# Tuning a minibinder against a Phascolarctobacterium esterase

A lone serine lies among the aromatic and charged residues of the site considered here, a patch of loops and helices on an esterase from Phascolarctobacterium. All structures and binding effects described below are computed, not measured.

Target sequence: MQVNYQGNRDAKIVLLQIIGEHELPLLEEELSHIKAITQSTDFLFITVQVDSWNDDLSPWPATPIFGEAAFAGNAEKLLTRIKHEVIAPLLRVSPDKRIFVGGYSLAGLFVLWAAYQTNLFEGIAAVSPSVWFPKFVDFVHNNKILTNRVYLSLGDKEAKTRNQILAQVENDIRDVYRTLEDYRLSCILVWNQGNHFKEPALRMAKGFAWLMNNEKIHS

Starting 66-residue minibinder: LAEQVEPLDFEELFQFLTRVFSAAERGEVSDAELRAVVRAMIEFFPDFADFYGLGDTDDLDELERR

The predicted pose of the binder on its target:
Amino acid sequence: MQVNYQGNRDAKIVLLQIIGEHELPLLEEELSHIKAITQSTDFLFITVQVDSWNDDLSPWPATPIFGEAAFAGNAEKLLTRIKHEVIAPLLRVSPDKRIFVGGYSLAGLFVLWAAYQTNLFEGIAAVSPSVWFPKFVDFVHNNKILTNRVYLSLGDKEAKTRNQILAQVENDIRDVYRTLEDYRLSCILVWNQGNHFKEPALRMAKGFAWLMNNEKIHS
Amino acid sequence: LAEQVEPLDFEELFQFLTRVFSAAERGEVSDAELRAVVRAMIEFFPDFADFYGLGDTDDLDELERR
């Protein structure tokens, strides 16, 4: 995993995004959107670039859903590294850091799963998360989330597919949202225009901005 | 054999398509070029195209109107 730090290292707010290499060209536009929406540069932005997209971000092993690309289920190993190599050093120096974690697609699934594993996250943004992942909705039904602020979003055309698994993704995310509503936590489900590939930088920025702005309004 | 060959098709196609759509949104790829990429994905990688709904008539119609 490759870790990059930018922005205000002294800020209380930390935005940590799990990314693949393909997302590197999007980050400047994303940061521009965050600043425009929140009118703030008072945050530390951290990217954690994974080495293997399917293997590092999957909660457990799964056979290929399409084609030949399987999932190794190495998410716990990745989360352990993030906690010990990135988050723990930050909190040792500044224990009042407020950690928000976000991800798009399979990284959104990872972030949402990770919110059940640790209480270190004040909030998460799971943006177009791959909640169709085998047995994930059952996992949500049988476990209690440890994070108190959850942003969920999905493109309104993402379920318009001939694939029977992904055709259910709208029902899957609504089921996740409904399950989380039963807890006393802050949870939102936002619908974006378009398919899975539309405006990912803006979609991520909206998630982080929501996590940031709720706190500024009430403080 | 110590080194495993990465699966070529879906992880790489996902990453490629994310780059192309993002470049089109920045005006670095024309609408005609994006349409050509989408049609090639439908022709050569139909399971991937079906999974992400790239063959949806509304999406192609919107690109054609541009």
């Amino acid at each position: 995993m490759q870790v990059n730090y930018q922005g205000n290292r002294d800020a209380k707010i930390v935005l940590l995004q799990i990314i693949g290499e393909h997302e590197l060209p999007l980050l400047e536009e994303e940061l521009s959107h965050i600043k425009a929406i929140t009118q703030s540069t008072d945050f530390l932005f951290i990217t954690v670039q994974v080495d293997s997209w399917n293997d590092d971000l999957s909660p457990w092993p799964a056979t290929p859903i399409f084609g030949e690309a399987a999932f190794a289920g190495n998410a716990e190993k990745l989360l352990t590294r993030i906690k010990h190599e990135v988050i723990a050093p930050l909190l040792r120096v500044s224990p009042d850091k407020r950690i928000f974690v976000g991800g798009y697609s399979l990284a959104g699934l990872f972030v949402l799963w990770a919110a059940y594993q640790t209480n270190l996250f004040e909030g998460i943004a799971a943006v177009s998360p791959s909640v169709w992942f085998p047995k994930f909705v059952d996992f949500v039904h049988n476990n209690k989330i440890l994070t108190n602020r959850v942003y969920l979003s999905l493109g309104d055309k993402e379920a318009k597919t001939r694939n029977q698994i992904l055709a259910q993704v709208e029902n899957d995310i609504r089921d996740v949202y409904r399950t989380l509503e039963d807890y006393r936590l802050s949870c939102i489900l936002v619908w974006n225009q378009g398919n899975h590939f539309k405006e990912p930088a803006l979609r991520m920025a909206k998630g982080f901005a929501w996590l940031m702005n709720n706190e500024k309004i009430h403080s | 054999l110590a080194e495993q060959v990465e699966p070529l098709d879906f992880e790489e196609l996902f990453q490629f398509l994310t780059r192309v759509f993002s470049a089109a949104e920045r005006g670095e790829v024309s609408d005609a070029e994006l349409r050509a990429v989408v049609r090639a994905m439908i022709e050569f990688f139909p399971d991937f195209a079906d999974f992400y709904g790239l063959g949806d008539t509304d999406d192609l119609d919107e690109l054609e109107r541009r």

Each variant carries substitutions in the binder and is compared with the template, the best design so far.

## 1. Phe10→Pro/Asp59→Lys

Phe10 lies in helix 1 and Asp59 in helix 4, with unknown contacts because the starting design cannot be placed reliably on the target. Predicted affinity is about the same. The placement stays uncertain, and the template is kept.

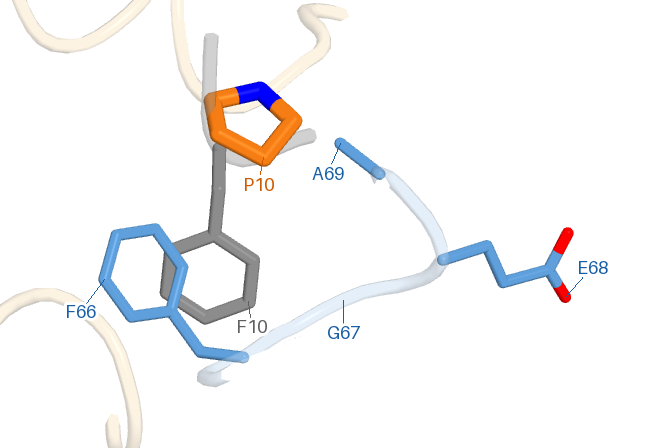
Phe10→Pro with target Phe66 and Ala69, showing the old side chain in gray, the new one in orange and target residues in blue. Here and below, any dashes link polar atoms that lie close in one sampled model; only those that persist from model to model count as bonds in the text.

## 2. Phe10→His/Tyr52→Glu

Two aromatic residues, in helices 1 and 3, become more polar. Predicted affinity is lower. Lost hydrophobic surface may be responsible, but there are no dependable contacts to check.

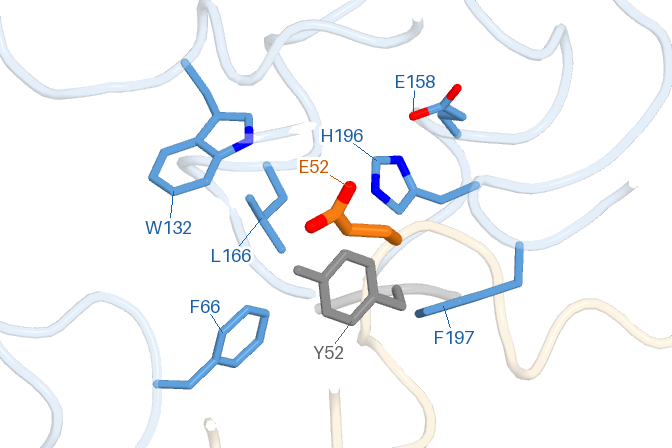
Tyr52→Glu with target Phe66, Trp132, His196 and Phe197.

## 3. Leu17→Ile/Asp58→Ser

This pair moves a side-chain branch in helix 1 and removes a negative charge from helix 4. Predicted affinity hardly moves. No clear binding mode emerges, and neither substitution is retained.

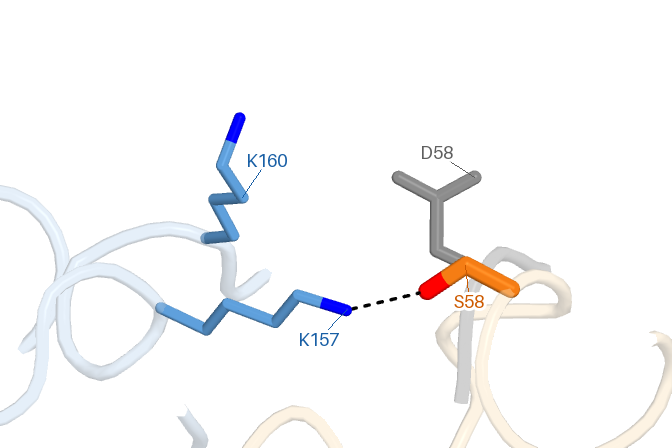
Asp58→Ser with target Lys157 and Lys160.

## 4. Glu11→Leu/Phe51→Gln

Helix 1 trades an acid for a hydrophobic side chain, while helix 3 trades a ring for an amide. The pair leaves predicted affinity essentially unchanged. The interface remains unresolved, and the template stands.

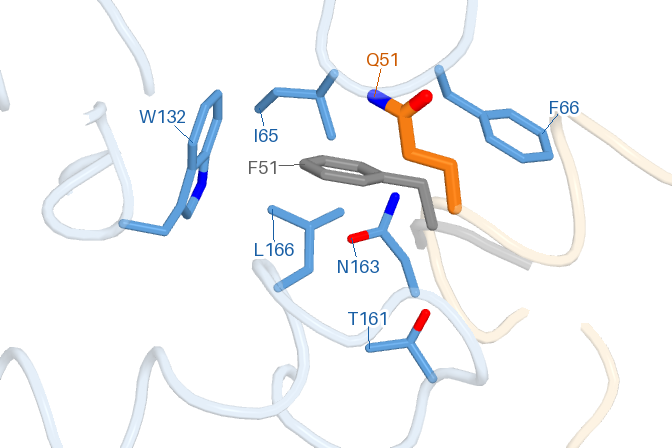
Phe51→Gln with target Ile65, Phe66, Trp132 and Leu166.

## 5. Phe14→Leu

A smaller, aliphatic side chain replaces a ring in helix 1. Predicted affinity is level with the template, which stays. Without a trustworthy model of the complex, this says little about the position.

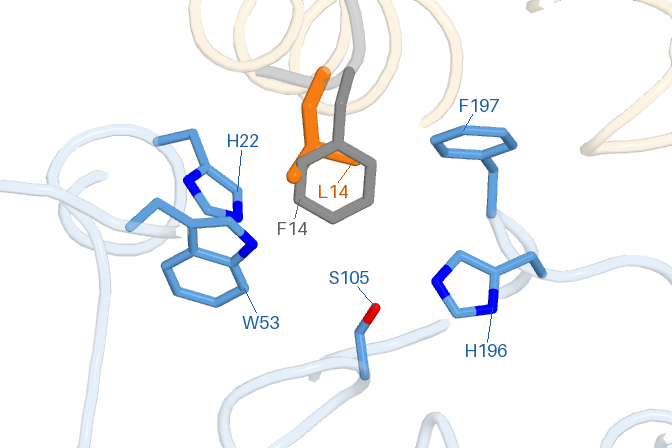
Phe14→Leu with target His22, Trp53, Ser105 and His196.

## 6. Phe21→Trp

Phe21 in helix 1, whose contacts are likewise unknown, becomes a larger aromatic residue. Predicted affinity is far higher, and this variant becomes the template.

The binder now has a well-defined placement, with Trp21 resting against target Asn195 and Phe197. The broad indole probably covers this loop more fully than a phenyl ring, helping to anchor the helix.

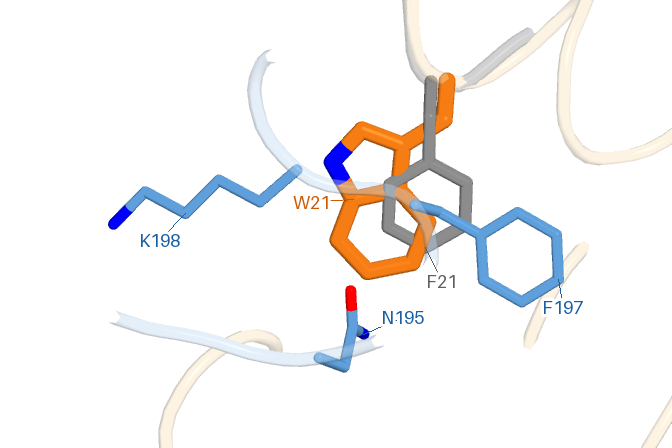
Phe21→Trp with target Asn195, Phe197 and Lys198.

## 7. Asp50→Gly/Phe51→Tyr

In helix 3, Asp50 touches target Arg162, while Phe51 nestles among target Ile65, Phe66, Trp132, Asn163 and Leu166. Both backbones hydrogen-bond to target Thr161. With the pair replaced, predicted affinity is far lower.

Tyr51 hydrogen-bonds to target Trp132 but packs against only that residue and Leu166, and the backbone bonds shift to target Ala159 and Lys160. The hydroxyl may displace the ring, or glycine may loosen the helix; their effects cannot be separated here.

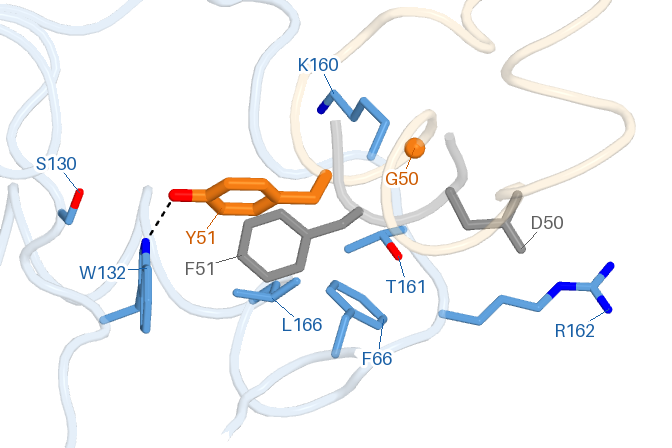
Asp50→Gly/Phe51→Tyr with target Phe66, Trp132, Thr161 and Leu166.

## 8. Arg26→Leu

Arg26 in helix 1 only grazes target Pro25, Leu26 and Glu29. Leucine gives lower predicted affinity.

It keeps just a faint contact with target Glu29. Elsewhere, binder Asp9 leaves target Ala69, and binder Asp58 gains a salt bridge to target Lys160. Arginine may offer a useful attraction to the target glutamate, since charges interact even without close packing.

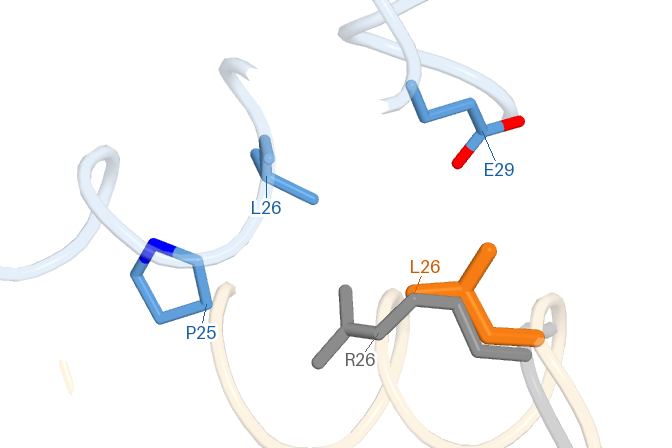
Arg26→Leu with target Pro25, Leu26 and Glu29.

## 9. Glu25→Phe

Glu25 in helix 1 lies against target Lys198 and Glu199 and hydrogen-bonds to the latter's backbone. Predicted affinity is much lower with phenylalanine.

The ring merely brushes target Glu199, and binder Glu11 loses its hold on target Trp53. A likely cause is that phenylalanine cannot replace the carboxylate as a hydrogen-bond acceptor.

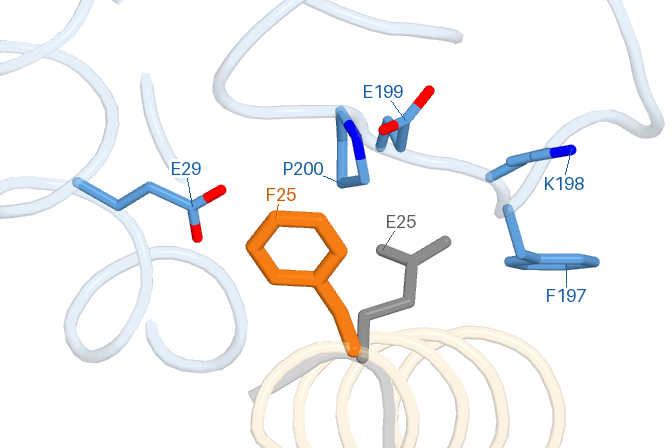
Glu25→Phe with target Lys198, Glu199 and Pro200.

## 10. Leu17→Ile

Leu17 in helix 1 contacts target Phe197 in the present template. Tried alone, isoleucine lowers predicted affinity.

It touches the same ring, while binder Phe48 gains target Phe66 and binder Asp9 loses target Ala69. These contacts offer no clear explanation, although isoleucine generally suits helices less well than leucine.

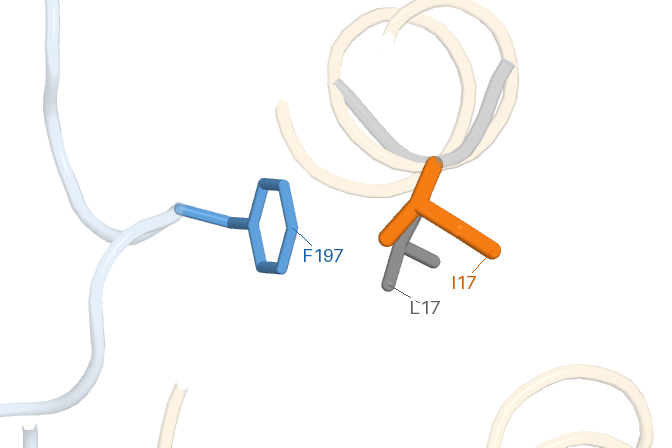
Leu17→Ile with target Phe197.

## 11. Glu25→Lys/Asp47→Trp

Glu25 holds the backbone of target Glu199, and Asp47 in helix 3 leans on target Phe66. Predicted affinity falls steeply when both change.

The binder can no longer be placed reliably. Charge reversal beside target Lys198 and added bulk beside target Phe66 are both plausible causes.

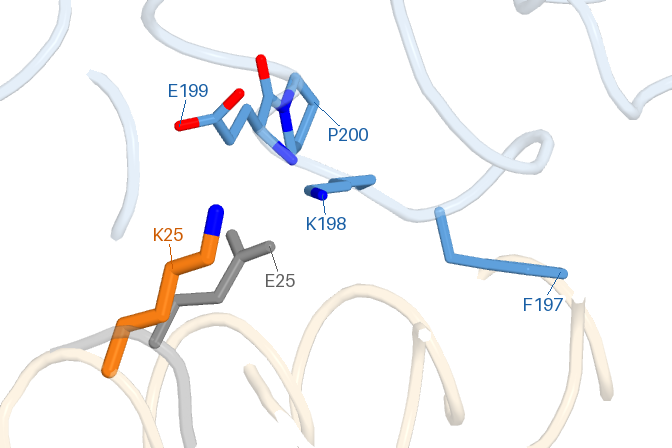
Glu25→Lys, with the variant laid onto the template's pose, beside target Lys198 and Glu199.

## 12. Gln15→Lys

Gln15 in helix 1 sits against target His22. Lysine brings higher predicted affinity and is carried forward.

Lys15 keeps that contact, reaches target Trp53 and forms a salt bridge with target Glu21. Its long chain and positive tip seem suited to a patch that is both aromatic and acidic.

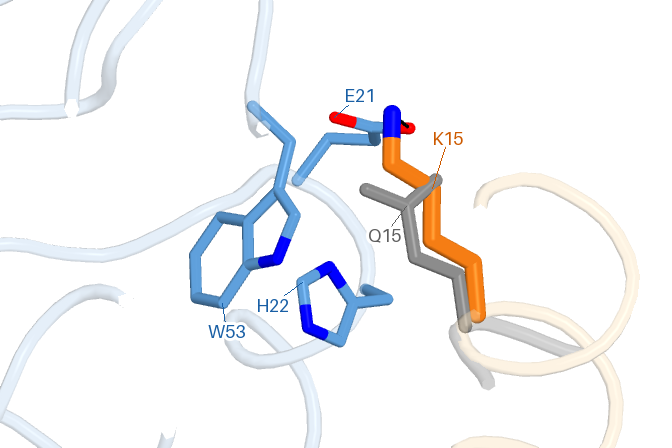
Gln15→Lys with target Glu21, His22 and Trp53.

## 13. Glu25→Lys

Glu25, still against target Lys198 and bonded to the backbone of target Glu199, is now the only residue changed. Predicted affinity is far lower.

Lys25 forms salt bridges with target Glu29 and Glu199, but the backbone bond disappears, and binder Lys15 loses target Trp53. As with phenylalanine, the missing acceptor is the likely problem, and new salt bridges apparently cannot compensate.

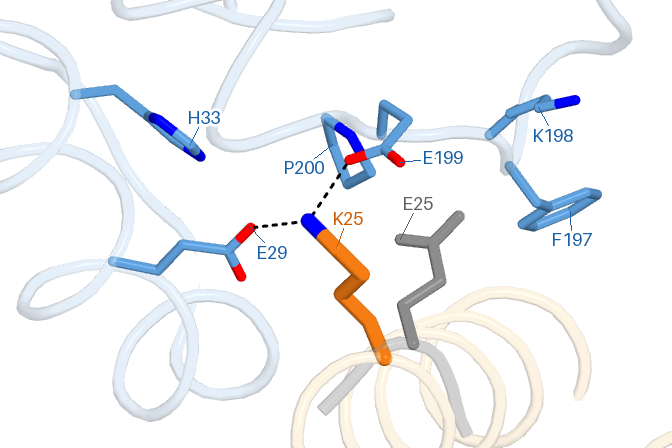
Glu25→Lys with target Glu29, Lys198 and Glu199.

## 14. Asp58→Ser/Arg66→Gln

Asp58 in helix 4 lightly touches target Lys157 and Lys160, while the terminal Arg66 has no lasting target contact. Predicted affinity is higher, so both substitutions enter the template.

Ser58 hydrogen-bonds to target Lys157, and binder Asp59 now meets target Gly194 and bonds to the backbone of target Asn195. Gln66 finds no steady partner, making serine the likelier contributor, though this variant does not isolate it. In variant 3, serine may have lacked a settled interface to act on.

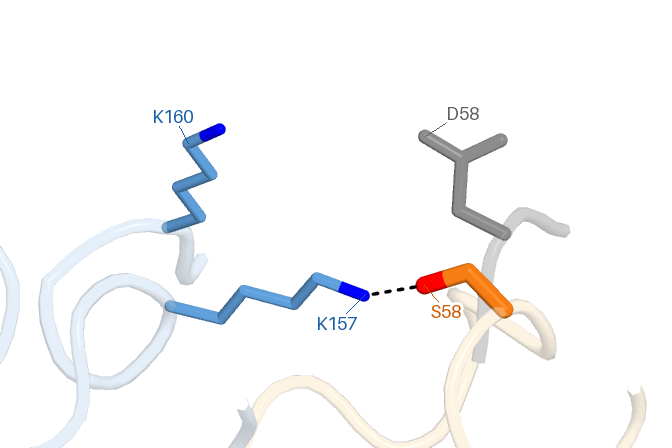
Asp58→Ser with target Lys157 and Lys160.

## 15. Phe51→Ser

Phe51 occupies the pocket lined by target Ile65, Phe66, Trp132, Asn163 and Leu166. Predicted affinity drops with serine.

Ser51 preserves the backbone bond to target Thr161 and adds a hydrogen bond to target Asn163, but the ring's packing is gone. A polar contact is probably poor repayment for leaving a largely hydrophobic pocket unfilled.

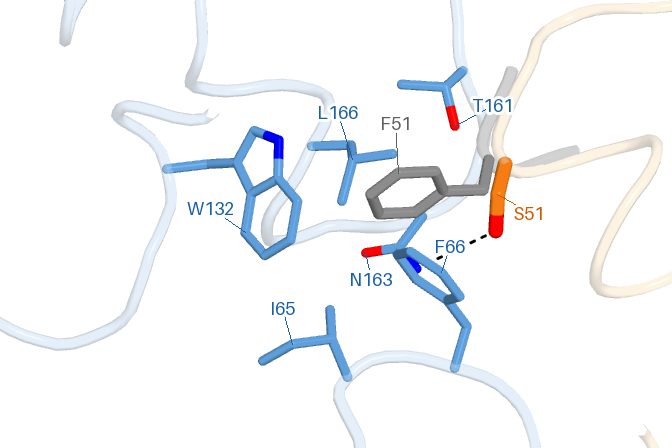
Phe51→Ser with target Phe66, Trp132, Thr161 and Asn163.

## 16. Lys15→Glu/Arg19→Thr

Both of these helix 1 residues contact target His22, and Lys15 also reaches target Trp53. The variant has much lower predicted affinity.

Glu15 retains only the histidine contact, and Thr19 scarcely reaches that ring. Shorter side chains and a more negative surface near target Glu21 may both contribute.

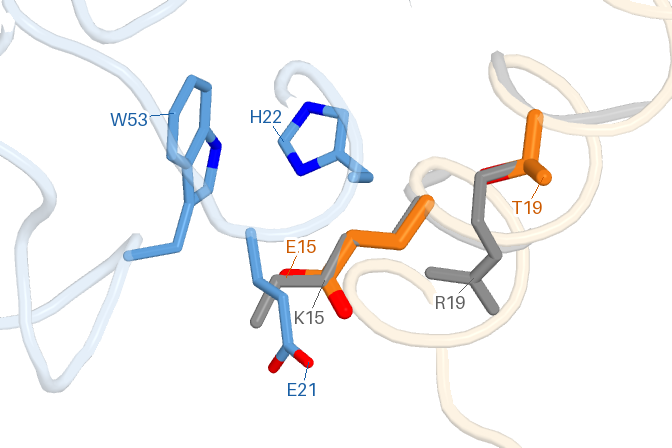
Lys15→Glu/Arg19→Thr with target Glu21, His22 and Trp53.

## 17. Phe14→Tyr/Asp31→Val

Phe14 in helix 1 is surrounded by target His22, Trp53, Ser105, His196 and Phe197, whereas Asp31 in helix 2 makes no persistent target contact. Predicted affinity is higher, and both substitutions are kept.

Tyr14 retains the four aromatic neighbors and hydrogen-bonds to target Ser105, the site's lone serine. Adding a bond while preserving packing plausibly explains the gain. Val31 has no steady target partner, though an indirect effect cannot be excluded.

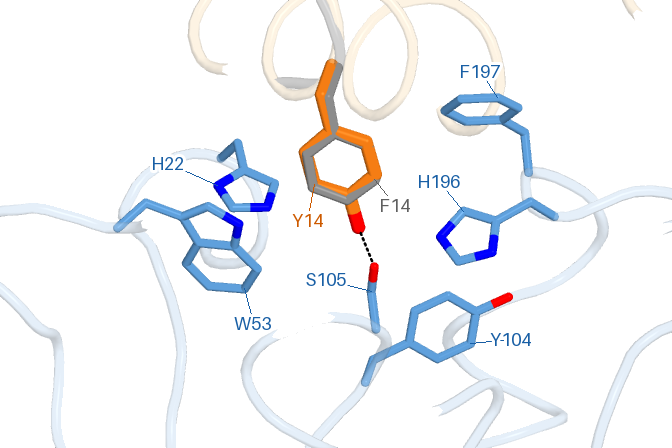
Phe14→Tyr with target His22, Trp53, Ser105, His196 and Phe197.

## The resulting design

Variant 17 is the best overall, with a confidently modelled interface and far higher predicted affinity than the start. It carries Phe14→Tyr/Gln15→Lys/Phe21→Trp/Asp31→Val/Asp58→Ser/Arg66→Gln.

Final sequence: LAEQVEPLDFEELYKFLTRVWSAAERGEVSVAELRAVVRAMIEFFPDFADFYGLGDTSDLDELERQ

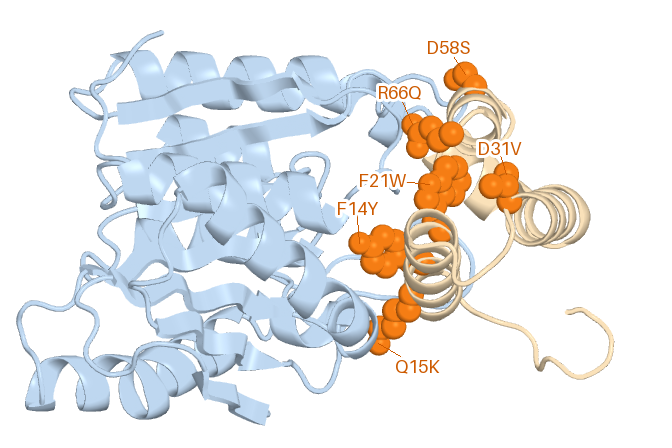
The final complex, with the target in pale blue, the binder in pale orange and side chains that differ from the start as orange spheres.

## What this target wants from a binder

The predictions favor an interface built on aromatic side chains. Binder Trp21, the source of the largest predicted gain, covers target Asn195 and Phe197, with binder Leu17 against the same ring. Binder Tyr14 fits among aromatic residues and offers its hydroxyl to target Ser105, while binder Phe51 fills the pocket around target Phe66 and Trp132.

Around these rings, the predictions favor glutamate at binder position 25 for the backbone of target Glu199, and long, positive side chains at 15, 26 and possibly 19. A small polar residue at 58 appears to suit target Lys157.

They argue against lysine or phenylalanine at 25, isoleucine at 17, serine at 51, and the pairs Asp50→Gly/Phe51→Tyr and Lys15→Glu/Arg19→Thr. In these models, new polar contacts tend to help when existing packing and backbone hydrogen bonds survive.